Q: Which surface of the target does this nanobody cover? The target is the large ribosomal subunit protein uL24 from Streptococcus equi subsp. zooepidemicus.

Target sequence: MFVKKGDKVRVIAGKDKGVEAVVLKALPKVNKVIVEGVAIIKKHQKPNSENPQGAIVEKEAPIHASNVQVLDKNGVAGRVGYKFVDGKKVRYNKKSGEVLD

Starting nanobody: QVQLVETGGGLVQPGGSLRLSCTASGFRFRFYAMNWVRQAPGKGLEWLSSINAFGDRILYADSVKGRFTISRDNAKNTLYLQMNSLQPDDTAVYFCAKSYDTGGLEGIDYWGQGTQVTVSS

Here is the predicted structure of the unmutated complex.
């Protein structure tokens, strides 16, 4: 999957279009990511020892990886390509040419 | 409800300085690119500057490069424009604007009401 935990990304589609934030978690098996402040949903937290009455909490829901582009070190959003540098396969931003790894 | 409120406009002599502020509410300011745009009397909108959400990509129009400085304080939900070496042709209404992309008028989805800047002797 082209996007990793800790990447800076821009959301390019949906109601959160334009958000720039950090990937909190990557879910490669389903090609989804959890992005800080994106796709916020309200969940009913079941009663437990800390909240015996339960609670409503806000949490980021997964979004499909195609809805984001990775930002390079200069803040340029672009699609991810791959190339070899010093014998290692690395990600790079196809728009700027900047290495992402 | 998205609101952008500009302050800091006023009358200044040629060569003077002003600092504009824009206080944002009704959206999560920290996550979005922000812009300054102006409209001189009888003229169209002129994009001046953009700053991305992280603050690490800053763009300026050639007409203001070197004289104006954009900045943001995400803890205060506030955007700034420091304007130096002001001249009479900088006289305009100055708008704060939110966008889903950086650079230019394209992608701006919310506008403030503007603050008047007048540069005159």
């Amino acid at each position: 999957m082209f996007v990793k935990k800790g990447d800076k990304v821009r959301v390019i589609a949906g109601k959160d279009k334009g958000v720039e934030a950090v990937v909190l978690k990557a879910l490669p098996k389903v090609n989804k990511v959890i992005v800080e402040g994106v796709a916020i949903i309200k969940k009913h937290q079941k009663p437990n020892s800390e909240n015996p009455q339960g609670a409503i909490v806000e949490k980021e829901a997964p979004i499909h990886a195609s809805n984001v582009q990775v930002l390079d070190k200069n803040g340029v959003a672009g699609r991810v390509g791959y190339k070899f540098v010093d014998g290692k396969k690395v990600r790079y931003n196809k728009k700027s040419g900047e290495v992402l790894d | 409800q998205v609101q952008l409120v500009e302050t800091g406009g006023g009358l200044v002599q040629p060569g003077g300085s002003l600092r504009l502020s824009c206080t944002a509410s009704g959206f999560r300011f920290r996550f979005y690119a922000m812009n300054w745009v102006r409209q001189a009397p009888g003229k169209g909108l002129e994009w001046l500057s953009s700053i991305n959400a992280f603050g690490d990509r800053i763009l300026y129009a050639d007409s203001v490069k070197g004289r104006f400085t954009i900045s943001r304080d995400n803890a205060k939900n506030t955007l700034y424009l420091q304007m130096n070496s002001l001249q009479p042709d900088d006289t305009a209404v100055y708008f704060c604007a939110k966008s889903y992309d950086t650079g230019g008028l394209e992608g701006i989805d919310y506008w403030g009401q503007g603050t008047q800047v007048t540069v005159s002797s």

A: It lies across the target's strand from G18 to V22, where V19, A21 and V22 offer nonpolar surface around the acidic E20. Bordering this are the target's charged K8, R10, D16, K17 and E36, and a loop containing N74 and G75. Numbering is sequential along each chain and follows no antibody scheme. Every complex here is a computed model, and the outcomes are predictions drawn from those models rather than measurements.

Q: What happens with the binder substitution A53G?

A: A53, in CDR2, rests against the target's E20 and hydrogen-bonds to it through its own backbone. The variant is predicted to bind more weakly than the start, which remains the working design. Glycine only grazes E20, probably because it lacks the methyl group and loosens the loop.

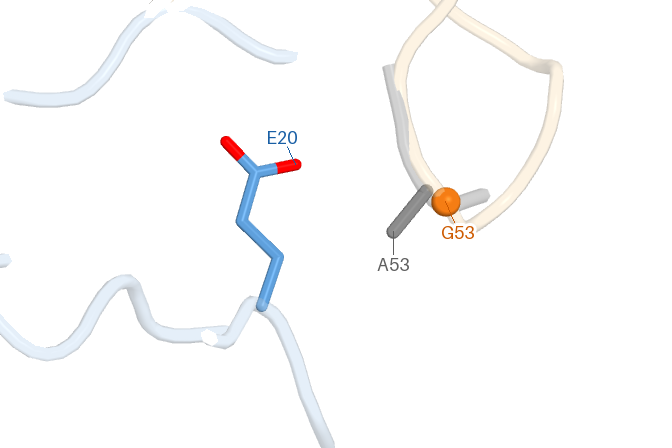
Binder substitution A53G beside target E20, with the old side chain in gray, the new one in orange and the target's residues in blue. Each close-up shows one of several predicted models, with close polar atoms joined by dashes; the discussion ignores those that don't recur across predictions.

Q: And A33I?

A: A33, in CDR1, has no lasting contact with the target. The result is a predicted gain, and A33I enters the working design. Isoleucine reaches the target's E20, so the larger side chain plausibly fills space that alanine leaves empty.

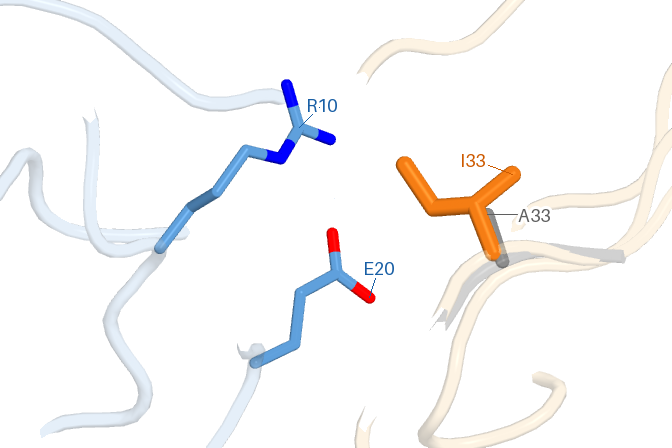
A33I, with target residues R10 and E20.

Q: What does F54W do?

A: F54, in CDR2, lies against the target's K8, E20, A21, V22 and L71. Predicted binding is about the same, so phenylalanine stays. Tryptophan covers those residues except V22, while the binder's R57 loses touch with target G75. The patch seems to accept a larger aromatic ring without rewarding it.

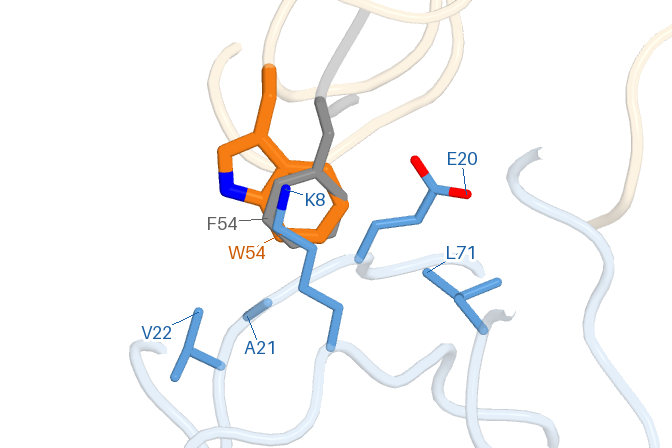
F54W among target residues K8, E20, A21, V22 and L71.

Q: How about F54P+Y100D?

A: F54 covers that same patch, and Y100, in CDR3, leans on the target's K17. The pair brings a large predicted loss and is set aside. No reliable placement of the binder emerges, so there are no new contacts to describe. Removing both aromatic rings may cost too much packing, but the trial cannot apportion the loss.

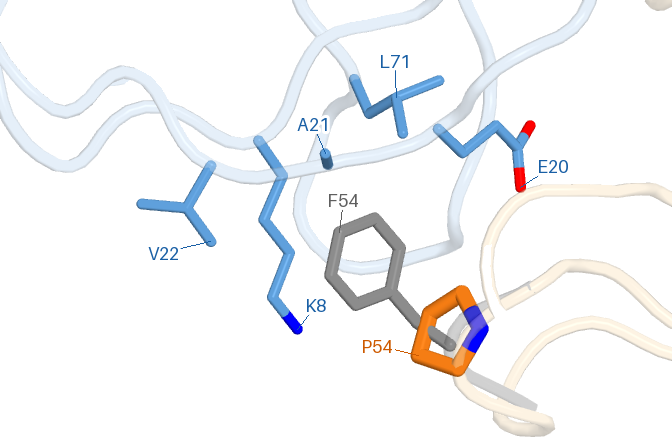
F54P, with the variant laid onto the earlier design's pose near target K8, E20, A21, V22 and L71.

Q: What comes of F31L?

A: F31, in CDR1, touches the target's V19, A21, E36 and G37, and its backbone hydrogen-bonds to that of target E20. Leucine is predicted to weaken binding, so F31 is retained. The backbone bond survives, but the packing shrinks to V19. A smaller aliphatic side chain apparently cannot span the strand and the adjoining loop as the ring does.

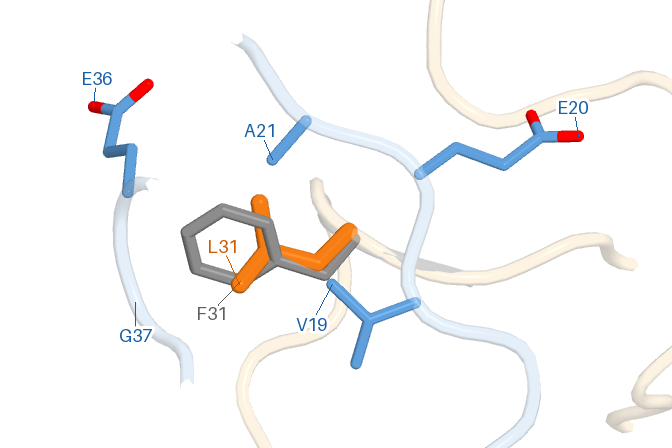
F31L, with target V19, E20, A21, E36 and G37.

Q: What about F54R?

A: It replaces the ring lying over the target's A21, V22 and their neighbors. This variant is expected to be a much weaker binder and is dropped. Its position on the target is uncertain. Arginine probably suits the site poorly because it brings a positive charge onto nonpolar surface, close to the target's K8.

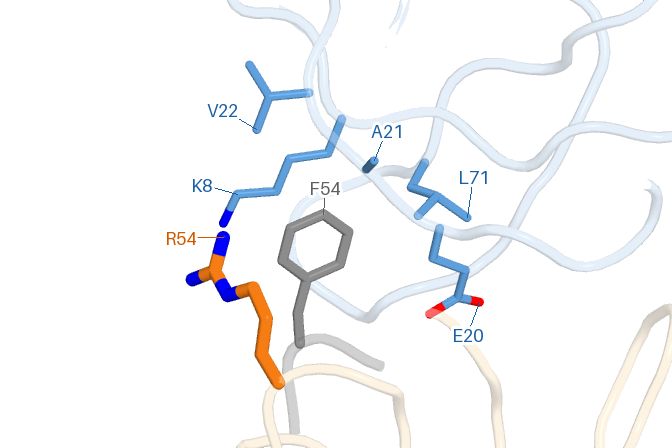
F54R and target residues K8, E20, A21, V22 and L71.

Q: And F31R+Y32L?

A: F31 spans the target's V19, A21, E36 and G37, while its CDR1 neighbor Y32 rests on target G18 and V19. The predicted effect is negative, and neither is kept. R31 retains the backbone bond to target E20 and contact with V19 and E36, adding a salt bridge to E36 and a hydrogen bond to its backbone. L32 makes no stable contact. Elsewhere, the binder's I33 meets target R10, and its R57 meets target V76. The new interactions seem not to repay the lost aromatic packing, though either substitution could be responsible.

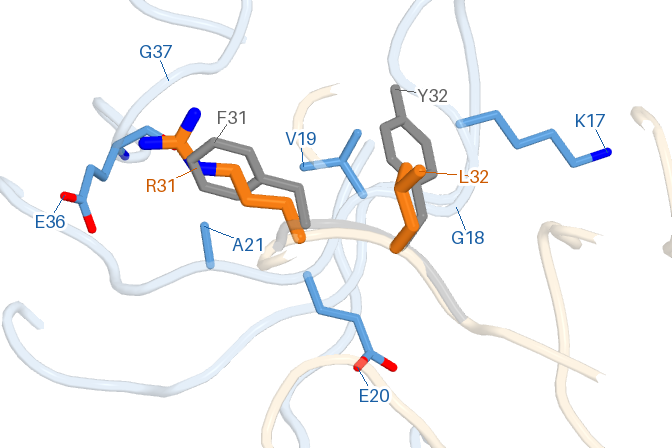
F31R+Y32L beside the target's K17 to A21, E36 and G37.

Q: How does F54V fare?

A: F54 reaches from the target's K8 across the central strand to L71. With valine, the design is predicted to bind far more weakly, so the ring stays. V54 has no consistent contact, and CDR2 loses other links: binder A53's hydrogen bond to target E20, binder D56's salt bridge to target K8, and binder R57's contact with target G75. A backbone hydrogen bond does form between binder Y100 and target G18. Being nonpolar appears insufficient here, and a large ring may seat the whole loop.

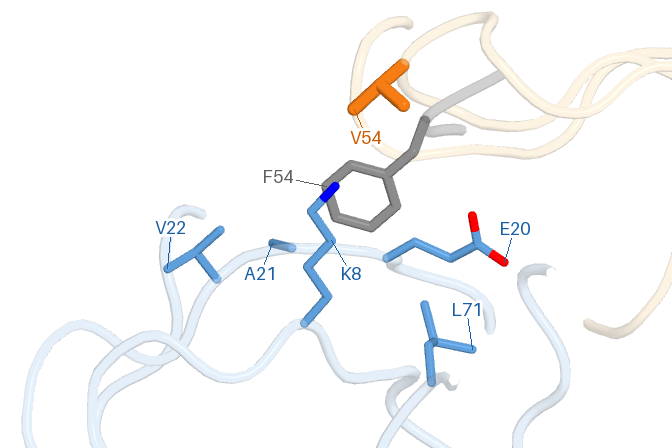
F54V, shown with target K8, E20, A21, V22 and L71.

Q: What is the result of I33D?

A: I33 sits against the target's E20. The predicted loss is large, and isoleucine remains. The complex has no dependable modeled arrangement, but a reasonable inference is that aspartate removes packing and places a negative charge beside the acidic E20.

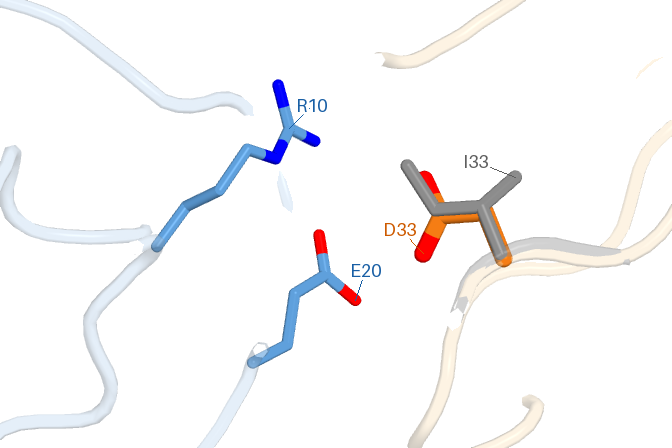
I33D, with the variant laid onto the earlier design's pose beside target R10 and E20.

Q: What about R30S?

A: R30, in CDR1, forms a salt bridge with the target's E36. The serine variant is expected to be a weaker binder and is not adopted. Short and uncharged, S30 holds no contact with the target, which suggests that the charge pair contributes.

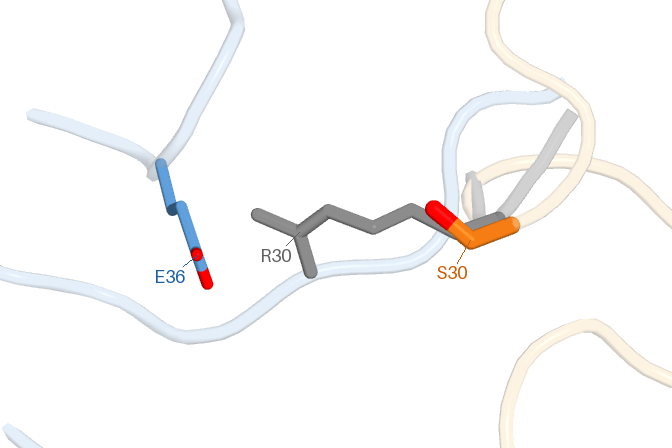
R30S next to target E36.

Q: And R28H?

A: R28, also in CDR1, makes a salt bridge with the target's D16, touches target G37 and hydrogen-bonds to its backbone. Predicted binding is essentially unchanged, and the working design keeps arginine. Histidine maintains none of those contacts, while the binder's R57 picks up target V76. R28's interactions may be worth little overall, as often happens when polar groups can bond with water instead.

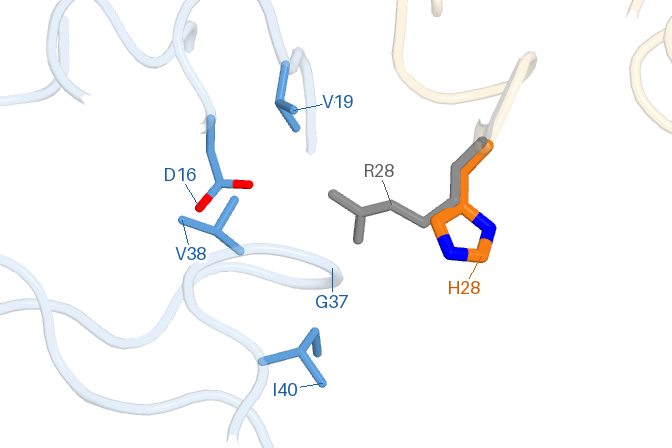
R28H, with target D16, V19, G37, V38 and I40.

Q: What does G107A do?

A: G107, in CDR3, makes no regular contact with the target. Alanine is predicted to strengthen binding, so G107A joins A33I in the working design. A107 does not engage the target either, so its contacts do not explain the gain. One possibility is that replacing a flexible glycine steadies CDR3.

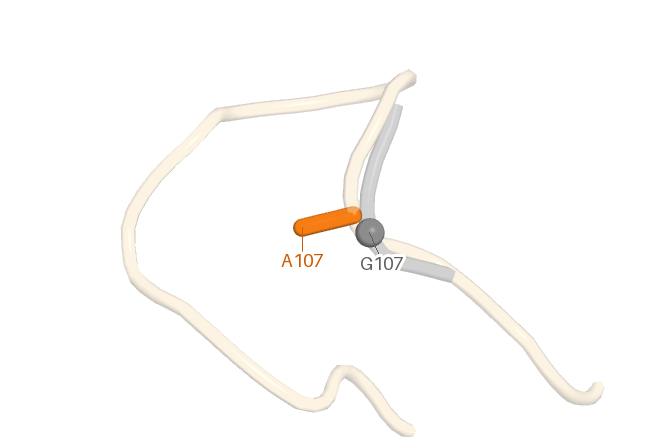
G107A, with no target residue close enough to be drawn.

Q: How does R28S+F31W turn out?

A: R28 engages the target's D16 and G37, and F31 covers target V19, A21, E36 and G37. The predicted effect is strongly negative, and the pair is left behind. S28 loses its contacts, whereas W31 keeps phenylalanine's partners and the backbone bond to target E20. Since R28H shed the same contacts at no evident cost, that loss alone is a poor explanation. Tryptophan may fit awkwardly, but neither substitution is tried alone.

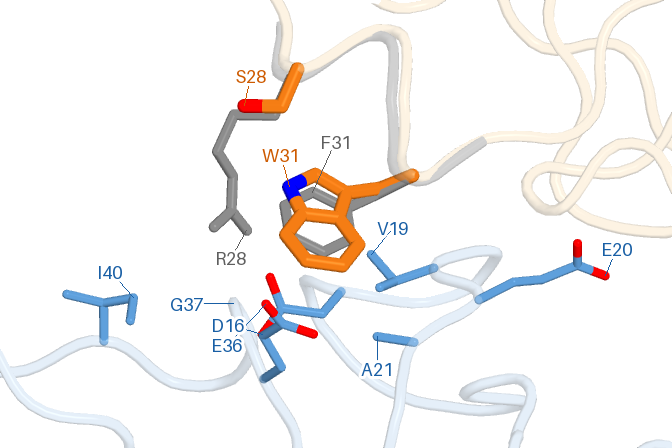
R28S+F31W among target D16, V19, E20, A21, E36, G37 and I40.

Q: What about D101E?

A: D101, in CDR3, forms a salt bridge with the target's R10. The predicted effect is neutral, so aspartate stays. Glutamate only brushes R10. Meanwhile the binder's I33 gains contact with R10, and its R57 trades packing and a hydrogen bond at target N74 for contact with target V76. Either the salt bridge matters little or these shifts offset its loss.

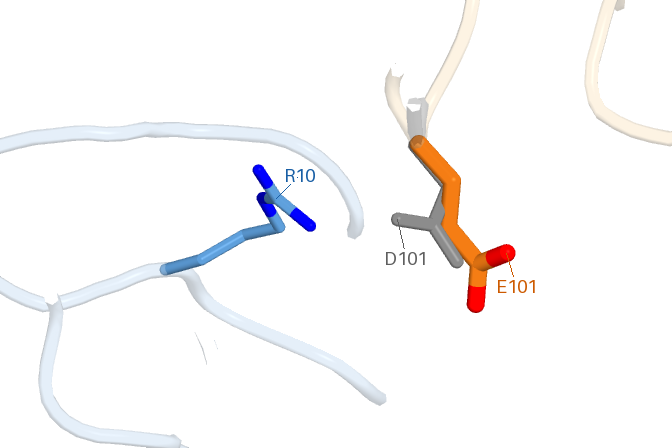
D101E beside target R10.

Q: And Y32F+R57V?

A: Y32 lies on the target's G18 and V19. R57, in CDR2, touches target N74 and G75 and hydrogen-bonds to the N74 backbone. This variant is predicted to bind more tightly, and both substitutions pass into the working design. F32 and V57 keep the same packing partners, although the hydrogen bond goes and the binder's F54 slips off target L71. The contacts offer no clear reason for the gain. Less polar side chains might be cheaper to bury, but neither substitution can be credited separately.

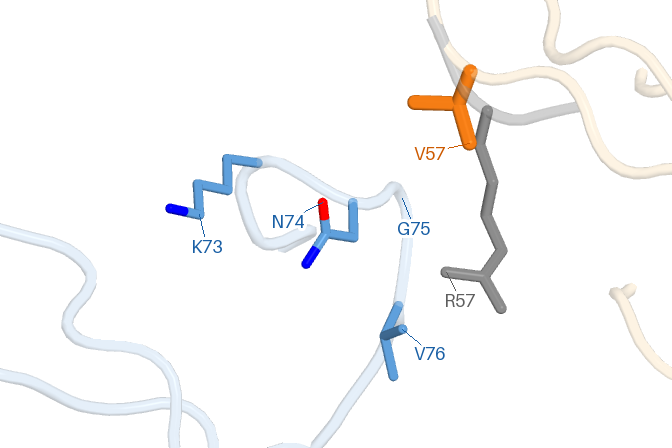
R57V, with target K73, N74, G75 and V76.

Q: What happens with A53R+V57T?

A: A53 touches and hydrogen-bonds to the target's E20, and V57 rests on target N74 and G75. Together the substitutions are predicted to weaken binding greatly, so both are discarded. No trustworthy bound arrangement is found. Although arginine could in principle pair with E20, it may be too bulky for alanine's place, and the more polar threonine could also contribute.

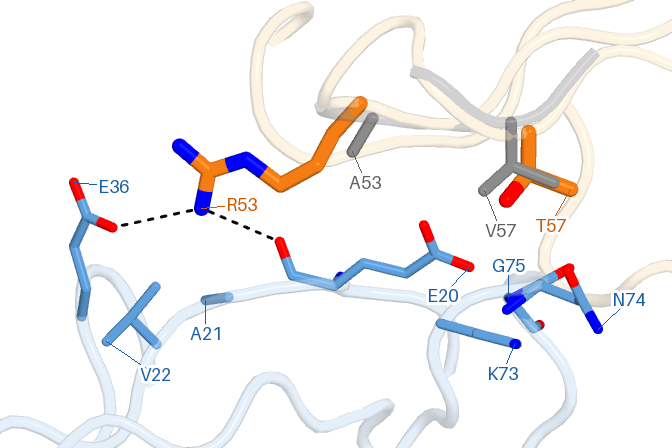
A53R+V57T near target E20 to V22, E36 and K73 to G75.

Q: How about R28N+F32Q?

A: R28 pairs with the target's D16 and bonds to the backbone of target G37, while F32 covers target G18 and V19. A large predicted loss follows, leaving the working design as it is. N28 has no persistent contact, and Q32 only skims G18 and V19. Given the tolerance for R28H, losing the ring at 32 is the likelier cause, though the trial does not isolate it.

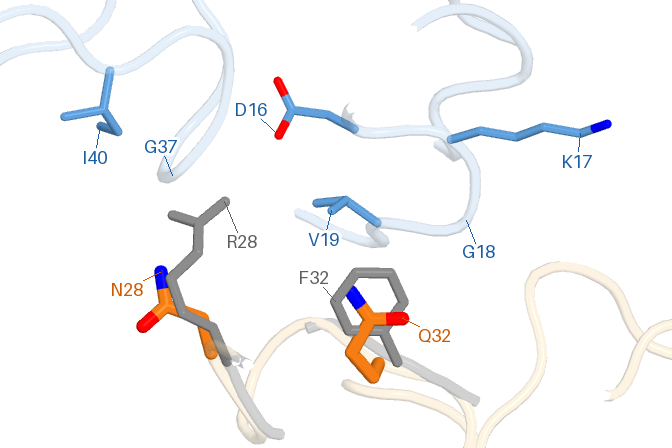
R28N+F32Q, with target D16 to V19, G37 and I40.

Q: What does Y100H do?

A: Y100 lies against the target's K17. The variant is expected to bind about as well as the working design, which keeps tyrosine. Histidine still touches K17, while the binder's V57 loses target G75. A smaller ring seems adequate against this lysine.

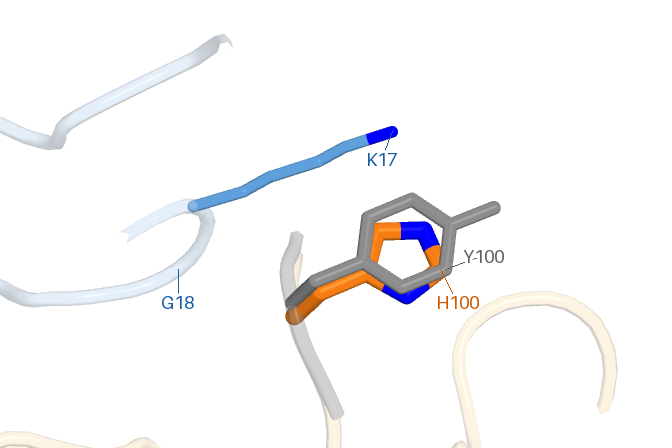
Y100H beside target K17 and G18.

Q: And F32W?

A: F32 sits on the target's G18 and V19. With tryptophan the design is predicted to bind more weakly, so phenylalanine stays. W32 keeps those partners and adds target K17, so lost contacts do not account for the result. The larger ring may strain the local fit.

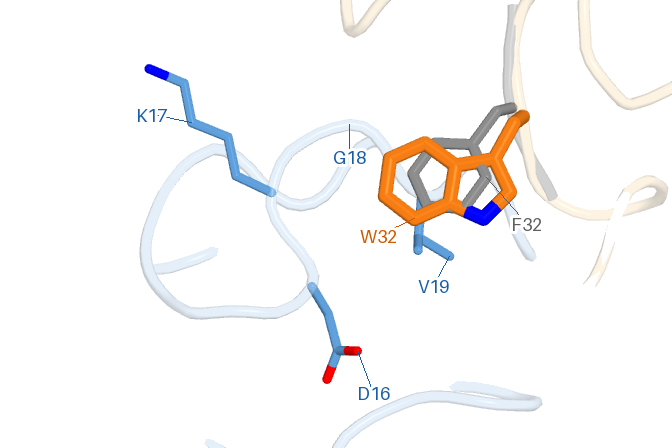
F32W, with target D16, K17, G18 and V19.

Q: Which design comes out best overall?

A: The working design carrying Y32F+A33I+R57V+G107A does. It is predicted to bind far more tightly than the start, and its interface is modeled with confidence.

Its sequence: QVQLVETGGGLVQPGGSLRLSCTASGFRFRFFIMNWVRQAPGKGLEWLSSINAFGDVILYADSVKGRFTISRDNAKNTLYLQMNSLQPDDTAVYFCAKSYDTGGLEAIDYWGQGTQVTVSS

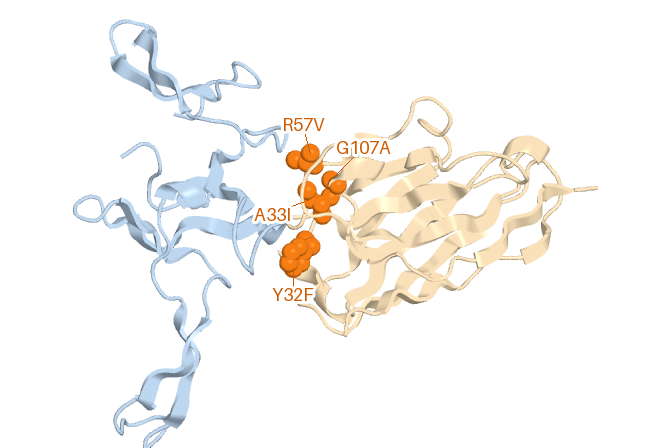
The whole final complex, with the target in pale blue, the binder in pale orange and the side chains that differ from the start as orange spheres.

Q: What does this target want from a binder?

A: The predictions favor closely fitted nonpolar side chains over the target's G18 to V22 strand. On the binder, that means phenylalanine at 31 and 32, a large aromatic ring at 54, and isoleucine at 33 and alanine at 53 against target E20, which also hydrogen-bonds with the binder's backbone at 31 and 53. At the rim, they favor arginine at 30 to pair with target E36. Alanine at 107 is preferred to glycine, and valine at 57 is favored in combination with F32. Binder positions 28, 100 and 101 each tolerate the single substitution tried there.

The predictions argue against a small or charged residue at 54, an acid at 33, glycine at 53, serine at 30, leucine at 31 and tryptophan at 32. Tryptophan at 31, arginine at 31 or 53, and nonaromatic residues at 32 are also suspect, although that evidence comes only from paired substitutions.